# An antibody Fv against mouse RNA-binding protein 12B-A

The antibody covered a largely basic surface of mouse RNA-binding protein 12B-A (Rbm12b1), made up of loops and adjoining strands.

Target sequence: FYVHLKNLSLNTNKRDLRNLFRDTDLTNDQIKFVYKDERRTRYAFVMFKNQKDYNTALGLHKTVLQYRPVLIDPVSR

Starting Fv: VH: QVQLVQSGAEVKKPGASVKVSCKGSGYTFTDYYMHWVRQAPGQRLEWIGEINPYSGDTKYNQKFKGRVTLTVDISASTAYMELSSLRSEDTAVYYCARDEGYFDAFDIWGQGTLVTVSS VL: DVVMTQSPLSLPVTPGEPASISCRSSQSLVYSEGYTYLSWYLQKPGQSPQLLIYKVSNRDSGVPDRFSGSGSGTDFTLKISRVEAEDVGVYYCMQGTHWPYTFGQGTKVEIK

The two are predicted to dock like this:
């Protein structure tokens, strides 16, 4: 179960995302920031181990983190 | 209102250095990459490099490697571009530009700084 | 470096008529996540460049809907459905997929 996070602050770290998803059981190895030629982007992928946590995460779409609304989209495929 | 305000025009002799400032306001300075772009008279736009204002990490067009240094002063919300060993072909308008990052495009540009290199 | 080639380089237009500008890259502009980092800028006389279109076809906030972008891979187009007097200036495409970022030569749009 994967979600695509978009519009992240360049300052967002894995601890910030664990706090955003605090109602889920999320560990650092489930979070992957996207880089473009070693440059931080505003994108990340997060894997959830079950449907409940995945649905909880999708429900946080547009939650403000570090002054930016985080866009949270399902990843099918 | 988001703004980038650059320092004023400069006249330099060959072999000198120039340092152009770019003050950002109306946004979180450390959350956007800052780029520098120049335009010589009658020429296309040319990318010089970028800096991450939070980490200080830089990337340079290899054409300028060894002559350009990008820095920031976070407390002043100001970026700087220093170009050394100036030549007449460095005569151009120099722009700072904010990289939106989510769009990967330069959404806000400074007003430009004319640097003239003449003997 | 990725070469960006614009056509035409000069485009005299009559107000109210459509205009079309082509941009071709020497390499594909598709990045590994499938996004294409091609943008369009207008530099009006005496002004800084301003963003019109990002990621091929998305208008920046405040850009009139008479501007549209299209294309894929290496071939891209900016269209103006009805040119207005304030649209005069030099239009540039830029690629942000490959370092260094590179611009086209520019297309000067002017009223004839």

Numbering is sequential along each chain. The site included target Ser9 to Asn11, Lys36 to Tyr43, and Arg68. All structures and binding outcomes here were computed, not measured. Each design was compared with the parent sequence, the best at that point.

## Heavy-chain Y54S, D57Y, Y102W and F103Y

Heavy-chain Tyr54 lay against target Asn11, and heavy-chain Tyr102 against target Lys6, Asn7 and Tyr43. The other positions had no steady contact. Under these changes, the predicted interface became stronger, and all were kept.

Heavy-chain Tyr57 reached target Glu38 and Arg39, heavy-chain Trp102 traded target Tyr43 for Leu71, and the serine made only glancing contact. Laying a ring along those long charged side chains may have helped, though position 57 was not tested alone.

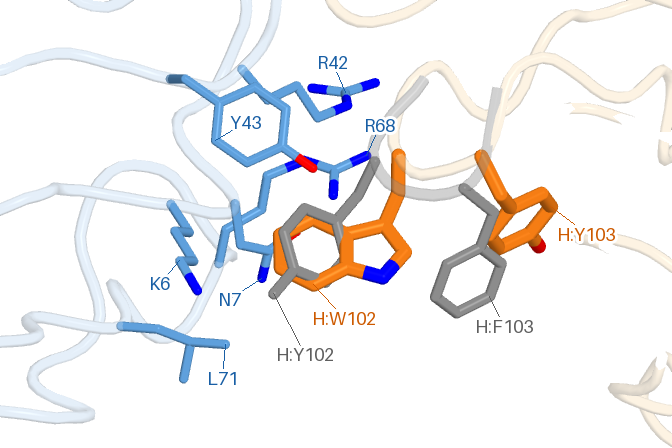
Heavy-chain Y102W and F103Y near target Lys6, Asn7 and Leu71, with old side chains gray, new ones orange and target residues blue. Each close-up shows one of several predicted models, with close polar atoms joined by dashes; the text goes by what most predictions agree on, which may be fewer bonds.

## Heavy-chain W102Y; light-chain E33Y and Y35N

Heavy-chain Trp102 rested on target Lys6, Asn7 and Leu71, while light-chain Glu33 and Tyr35 grazed target His4 and Tyr43, respectively. Modelling indicated essentially unaltered binding, so the parent sequence stayed.

Heavy-chain Tyr102 returned to target Tyr43, light-chain Tyr33 met target Phe45, and the asparagine lost touch. These exchanges may have balanced out.

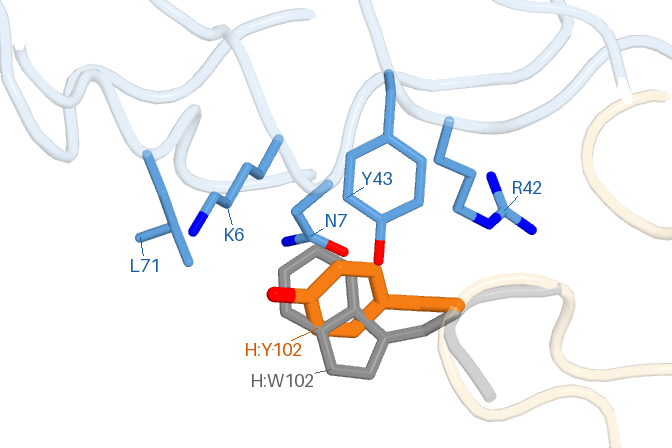
Heavy-chain W102Y near target Lys6, Tyr43 and Leu71.

## Heavy-chain W102Y; light-chain E33D, D60F and W99Y

The same heavy-chain reversion accompanied changes to light-chain Glu33 (grazing target His4), Asp60 (no steady contact) and Trp99 (against target Arg39). With these included, the binder was predicted to track the parent sequence closely, and none was kept.

The smaller light-chain Tyr99 only brushed target Asp37 and Arg39. A new hydrogen bond from light-chain Lys55 to target Tyr43 perhaps compensated.

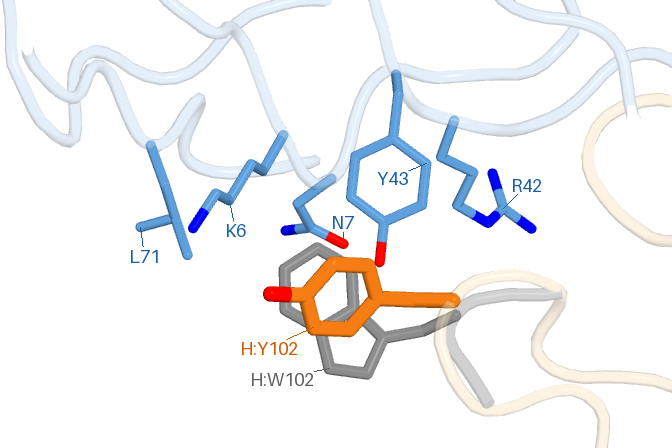
Heavy-chain W102Y beside target Lys6, Asn7 and Tyr43.

## Heavy-chain W102Y

Here only the tryptophan on target Lys6, Asn7 and Leu71 was replaced. The change seemed not to matter for predicted binding and was set aside.

The tyrosine leaned on target Tyr43, and some polar contacts elsewhere dropped out. Either aromatic ring apparently suited this position.

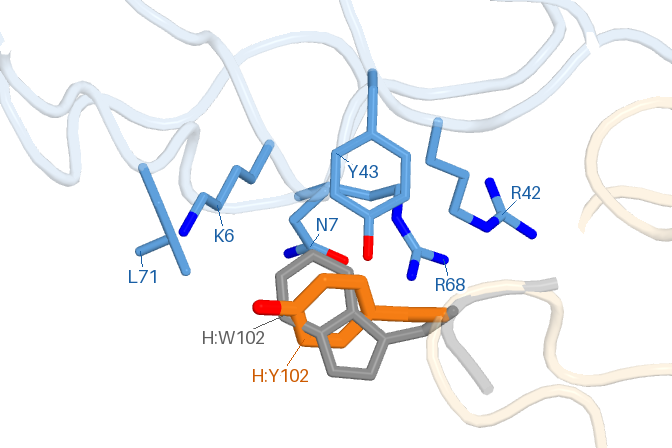
Heavy-chain W102Y with target Arg42, Tyr43 and Arg68.

## Light-chain D60F and W99Y

Light-chain Asp60 had no steady partner, whereas light-chain Trp99 covered target Arg39. The predicted affinity trailed that of the parent sequence, which was retained.

Light-chain Tyr99 merely skimmed target Lys36, Asp37 and Arg39. Lost packing may have contributed, but both changes had been tolerated in another combination, so the cost appeared to depend on context.

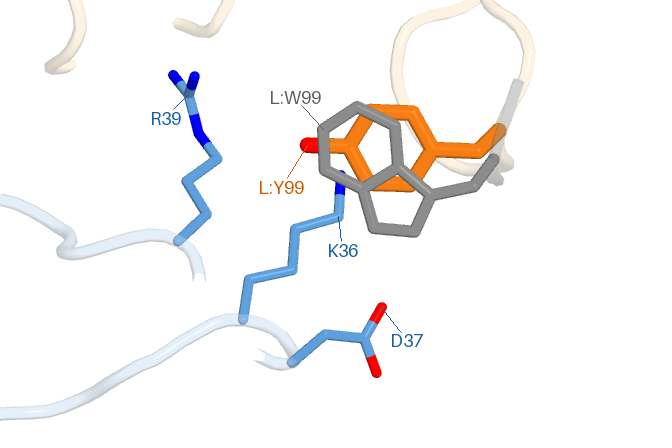
Light-chain W99Y near target Lys36, Asp37 and Arg39.

## Heavy-chain E100Q; light-chain E33D and W99Y

Heavy-chain Glu100 formed a salt bridge with target Arg68 and used its backbone to bond to target Arg42. Light-chain Glu33 grazed target His4, and light-chain Trp99 covered target Arg39. Under these changes, the modelled interface became neither stronger nor weaker, and the parent sequence stood.

The neutral glutamine lost the salt bridge but kept the backbone bond, and both light-chain contacts faded. New hydrogen bonds to target Tyr43 and Asp37 may have offset this.

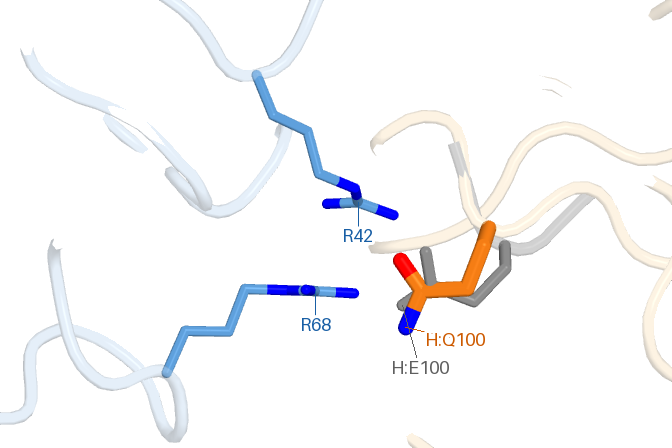
Heavy-chain E100Q beside target Arg42 and Arg68.

## Heavy-chain W102Y; light-chain K55G and W99Y

Heavy-chain Trp102 touched target Lys6, Asn7 and Leu71, and light-chain Trp99 touched target Arg39. Light-chain Lys55 had no lasting partner. Modelling indicated slightly improved binding, and this became the parent sequence.

Heavy-chain Tyr102 regained target Tyr43, while light-chain Tyr99 sat loosely. Light-chain Tyr35 also engaged target Tyr43, and light-chain Tyr37 and Tyr101 engaged target Lys36. Removing the lysine may have let nearby rings settle, or eased repulsion from the basic target.

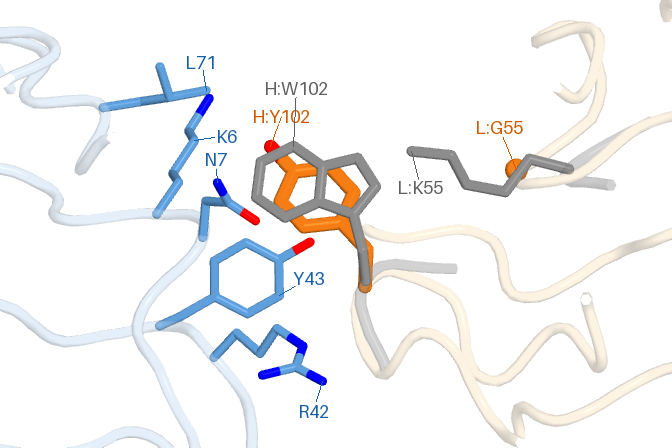
Heavy-chain W102Y and light-chain K55G near target Lys6, Asn7 and Tyr43.

## Light-chain E33Y, G34D, Y35N, S39N and D60F

Light-chain Glu33 brushed target Phe45, and light-chain Tyr35 bonded to target His4 and lay on Tyr43. The rest had no steady contact. With these included, the binder was expected to slightly outbind the parent sequence, and all were carried forward.

Light-chain Asn35 lost those interactions, and light-chain Tyr33 only brushed target Phe45. The contacts did not explain the gain.

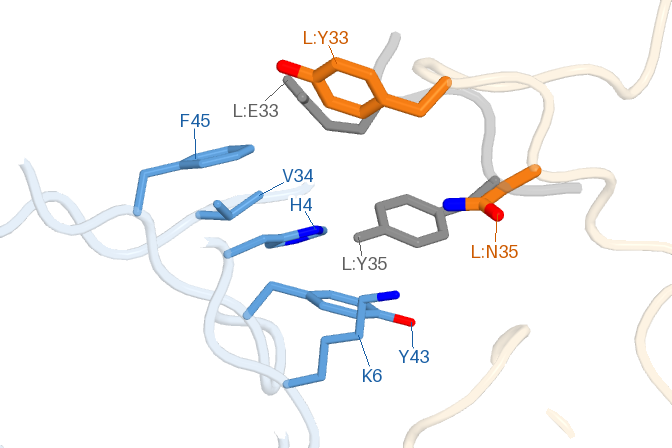
Light-chain Y35N and E33Y near target His4, Tyr43 and Phe45.

## Heavy-chain D31T; light-chain Y31E and Y101E

Heavy-chain Asp31 hydrogen-bonded to target Ser9 and Leu10 and paired with target Arg42 and Arg68. Light-chain Tyr31 rested on target Lys36, and light-chain Tyr101 grazed target Lys36 and Arg39. The changes seemed to hurt predicted binding severely and were dropped.

No reliable bound arrangement emerged. Losing the aspartate's charge network was a plausible cause, inseparable from losing the rings.

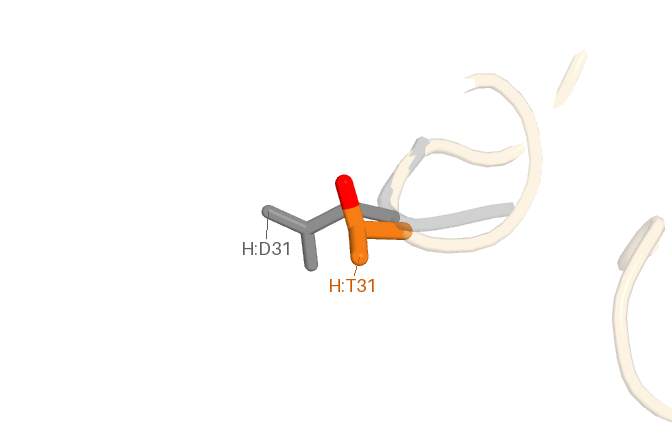
Heavy-chain D31T, with the old binder laid onto the new pose.

## Heavy-chain E100D; light-chain G96D and T97Y

The backbones of heavy-chain Glu100 and light-chain Gly96 bonded to target Arg42 and Lys36, respectively, and light-chain Thr97 skimmed that lysine. The computed affinity fell far behind that of the parent sequence, which stayed.

The backbone of heavy-chain Asp100 bonded to target Arg68 instead, and light-chain Tyr97 took over the bond to target Lys36. Heavy-chain Asp31 lost contacts with target Ser9 and Leu10, suggesting that the wider interface had shifted.

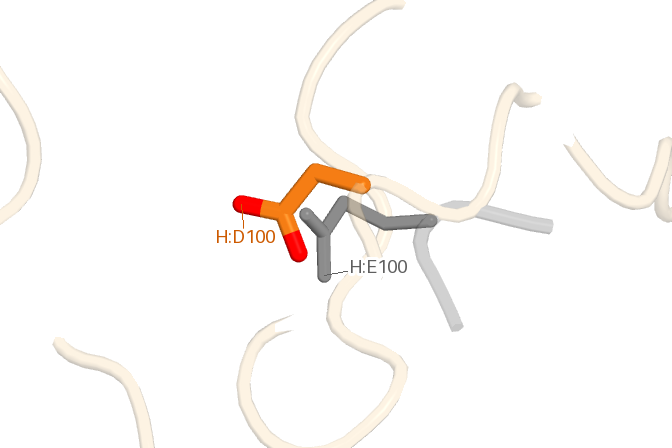
Heavy-chain E100D in close-up.

## Heavy-chain S55D and G56S; light-chain Y33D

Neither heavy-chain residue had a steady contact, and light-chain Tyr33 just reached target Phe45. Under these changes, the predicted interface became slightly stronger, and they were adopted.

None of the new residues engaged the target, although heavy-chain Tyr102 gained packing against target Arg42. Added negative charge may have suited the basic surface at a distance.

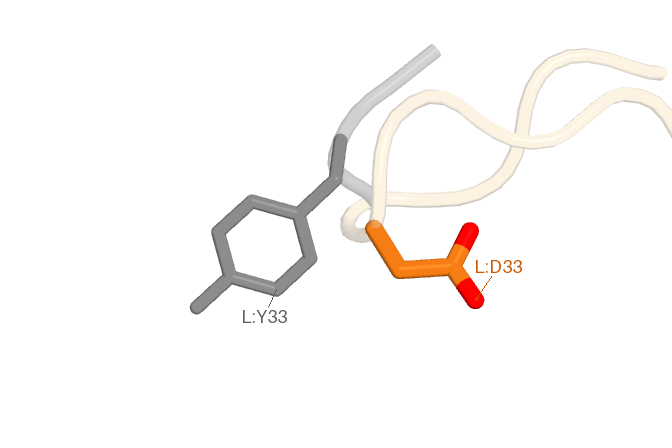
Light-chain Y33D, with the old binder laid onto the new pose.

## Heavy-chain T30H, Y32D and E100Q; light-chain G96Q

Heavy-chain Thr30 and Tyr32 hydrogen-bonded to target Asn11 and Arg68, respectively. The other positions bonded through their backbones to target Arg42 and Lys36. Modelling indicated greatly impaired binding, and the design was discarded.

The binder could not be placed with confidence. Since heavy-chain E100Q had been tolerated earlier, disturbing the first heavy-chain loop or enlarging light-chain Gly96 seemed likelier causes.

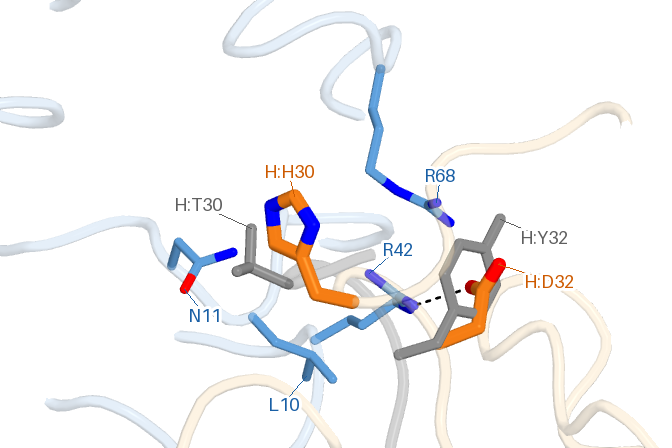
Heavy-chain Y32D and T30H near target Asn11, Arg42 and Arg68.

## Heavy-chain D55Y and S56G; light-chain H98R

None of the replaced residues touched the target consistently. With these changes included, the prediction was that the binder would probably underperform the parent sequence, so they were not kept.

Heavy-chain Tyr55 bonded to target Leu10 and Arg40, but heavy-chain Tyr57 came off target Arg39. The new contacts may have displaced a more useful one.

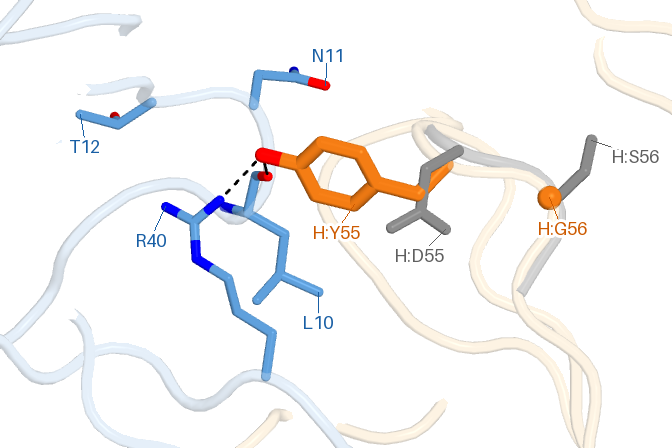
Heavy-chain D55Y and S56G near target Leu10, Asn11 and Arg40.

## Heavy-chain T28Y, D55S, S56G and Y57W; light-chain H98R

Heavy-chain Thr28 grazed target Asn11 and Tyr67, and heavy-chain Tyr57 lay across target Glu38 and Arg39. The others lacked steady partners. The changes seemed to help predicted binding and entered the parent sequence.

Heavy-chain Tyr28 settled against target Tyr67, while heavy-chain Trp57 covered the same pair as before. Larger aromatic surfaces plausibly improved packing, though neither change was isolated.

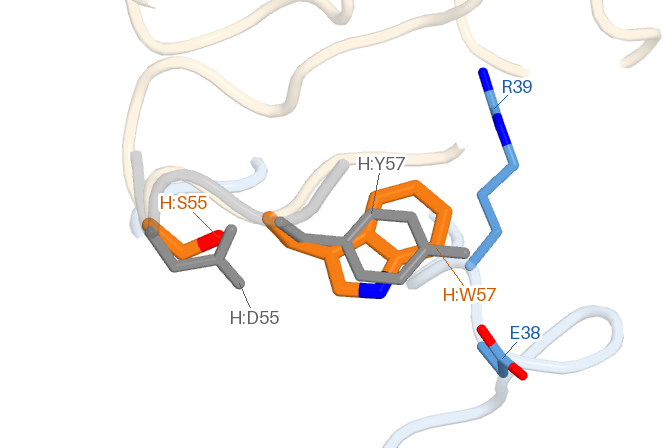
Heavy-chain Y57W and D55S beside target Glu38 and Arg39.

## Heavy-chain T30I, Y32H and D104N

Heavy-chain Thr30 and Tyr32 bonded to target Asn11 and Arg68, and heavy-chain Asp104 formed salt bridges with target Lys36 and Arg39. The expected affinity trailed that of the parent sequence, which was retained.

The isoleucine could only pack against target Asn11, the histidine made faint contact, and the asparagine offered just a hydrogen bond to target Arg39. Weaker polar and charge pairing likely explained the decline.

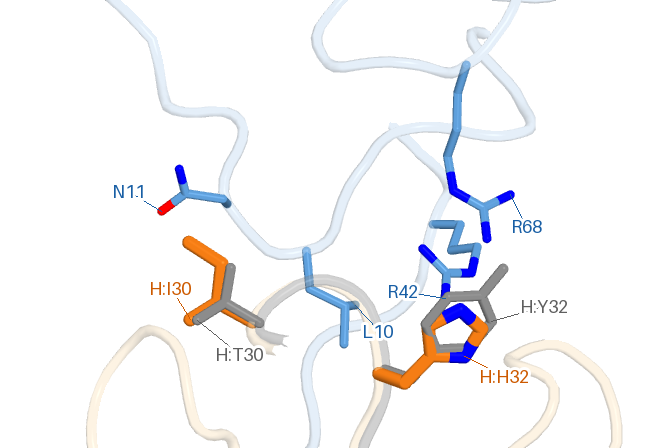
Heavy-chain Y32H and T30I near target Leu10, Asn11 and Arg68.

## Heavy-chain Y28L

Heavy-chain Tyr28 rested on target Tyr67. Under this change, the modelled interface became neither stronger nor weaker, and the tyrosine stayed.

Leucine preserved that contact, although heavy-chain Tyr102 lost packing elsewhere. Hydrophobic bulk apparently sufficed at heavy-chain position 28.

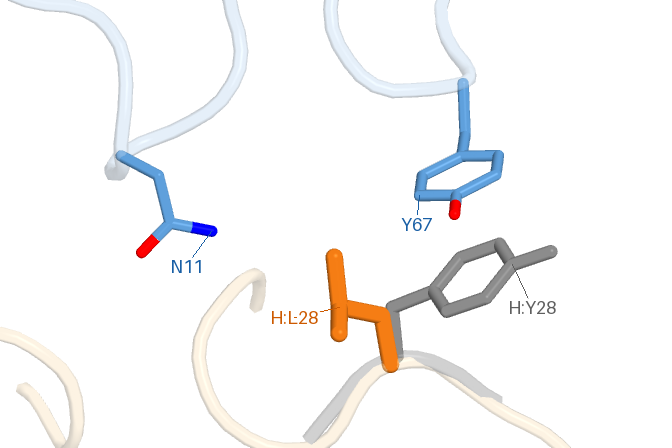
Heavy-chain Y28L beside target Asn11 and Tyr67.

## The resulting Fv and the target's preferences

The best design carried heavy-chain T28Y, Y54S, D57W and F103Y, with light-chain E33D, G34D, Y35N, S39N, K55G, D60F, H98R and W99Y. It was predicted to bind far better than the starting Fv, and its interface was modelled with moderate confidence.

Final Fv: VH: QVQLVQSGAEVKKPGASVKVSCKGSGYYFTDYYMHWVRQAPGQRLEWIGEINPSSGWTKYNQKFKGRVTLTVDISASTAYMELSSLRSEDTAVYYCARDEGYYDAFDIWGQGTLVTVSS VL: DVVMTQSPLSLPVTPGEPASISCRSSQSLVYSDDNTYLNWYLQKPGQSPQLLIYGVSNRFSGVPDRFSGSGSGTDFTLKISRVEAEDVGVYYCMQGTRYPYTFGQGTKVEIK

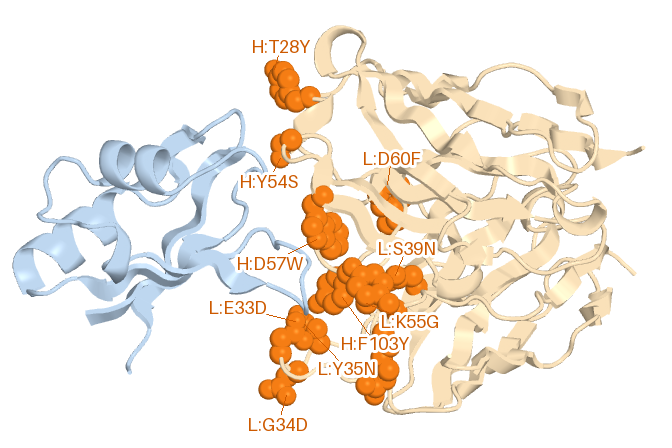
The final complex, with the target pale blue, the binder pale orange and side chains that differ from the start as orange spheres.

The predictions favored acidic side chains facing the target's basic ones: heavy-chain Asp31 for target Arg42 and Arg68, and heavy-chain Glu50, Asp99 and Asp104 around target Arg39, the last also reaching target Lys36. Around these, they favored aromatic rings at heavy-chain positions 33, 57 and 102 and light-chain positions 31 and 37, with tyrosine or leucine at heavy-chain position 28.

They disfavored designs that neutralized heavy-chain Asp31 or Asp104, replaced the hydrogen-bonding heavy-chain Thr30 and Tyr32, made light-chain Tyr31 and Tyr101 acidic, or enlarged light-chain Gly96, although each warning came from combined changes. Overall, the predictions favored preserving this polar network and adding packing at its edges.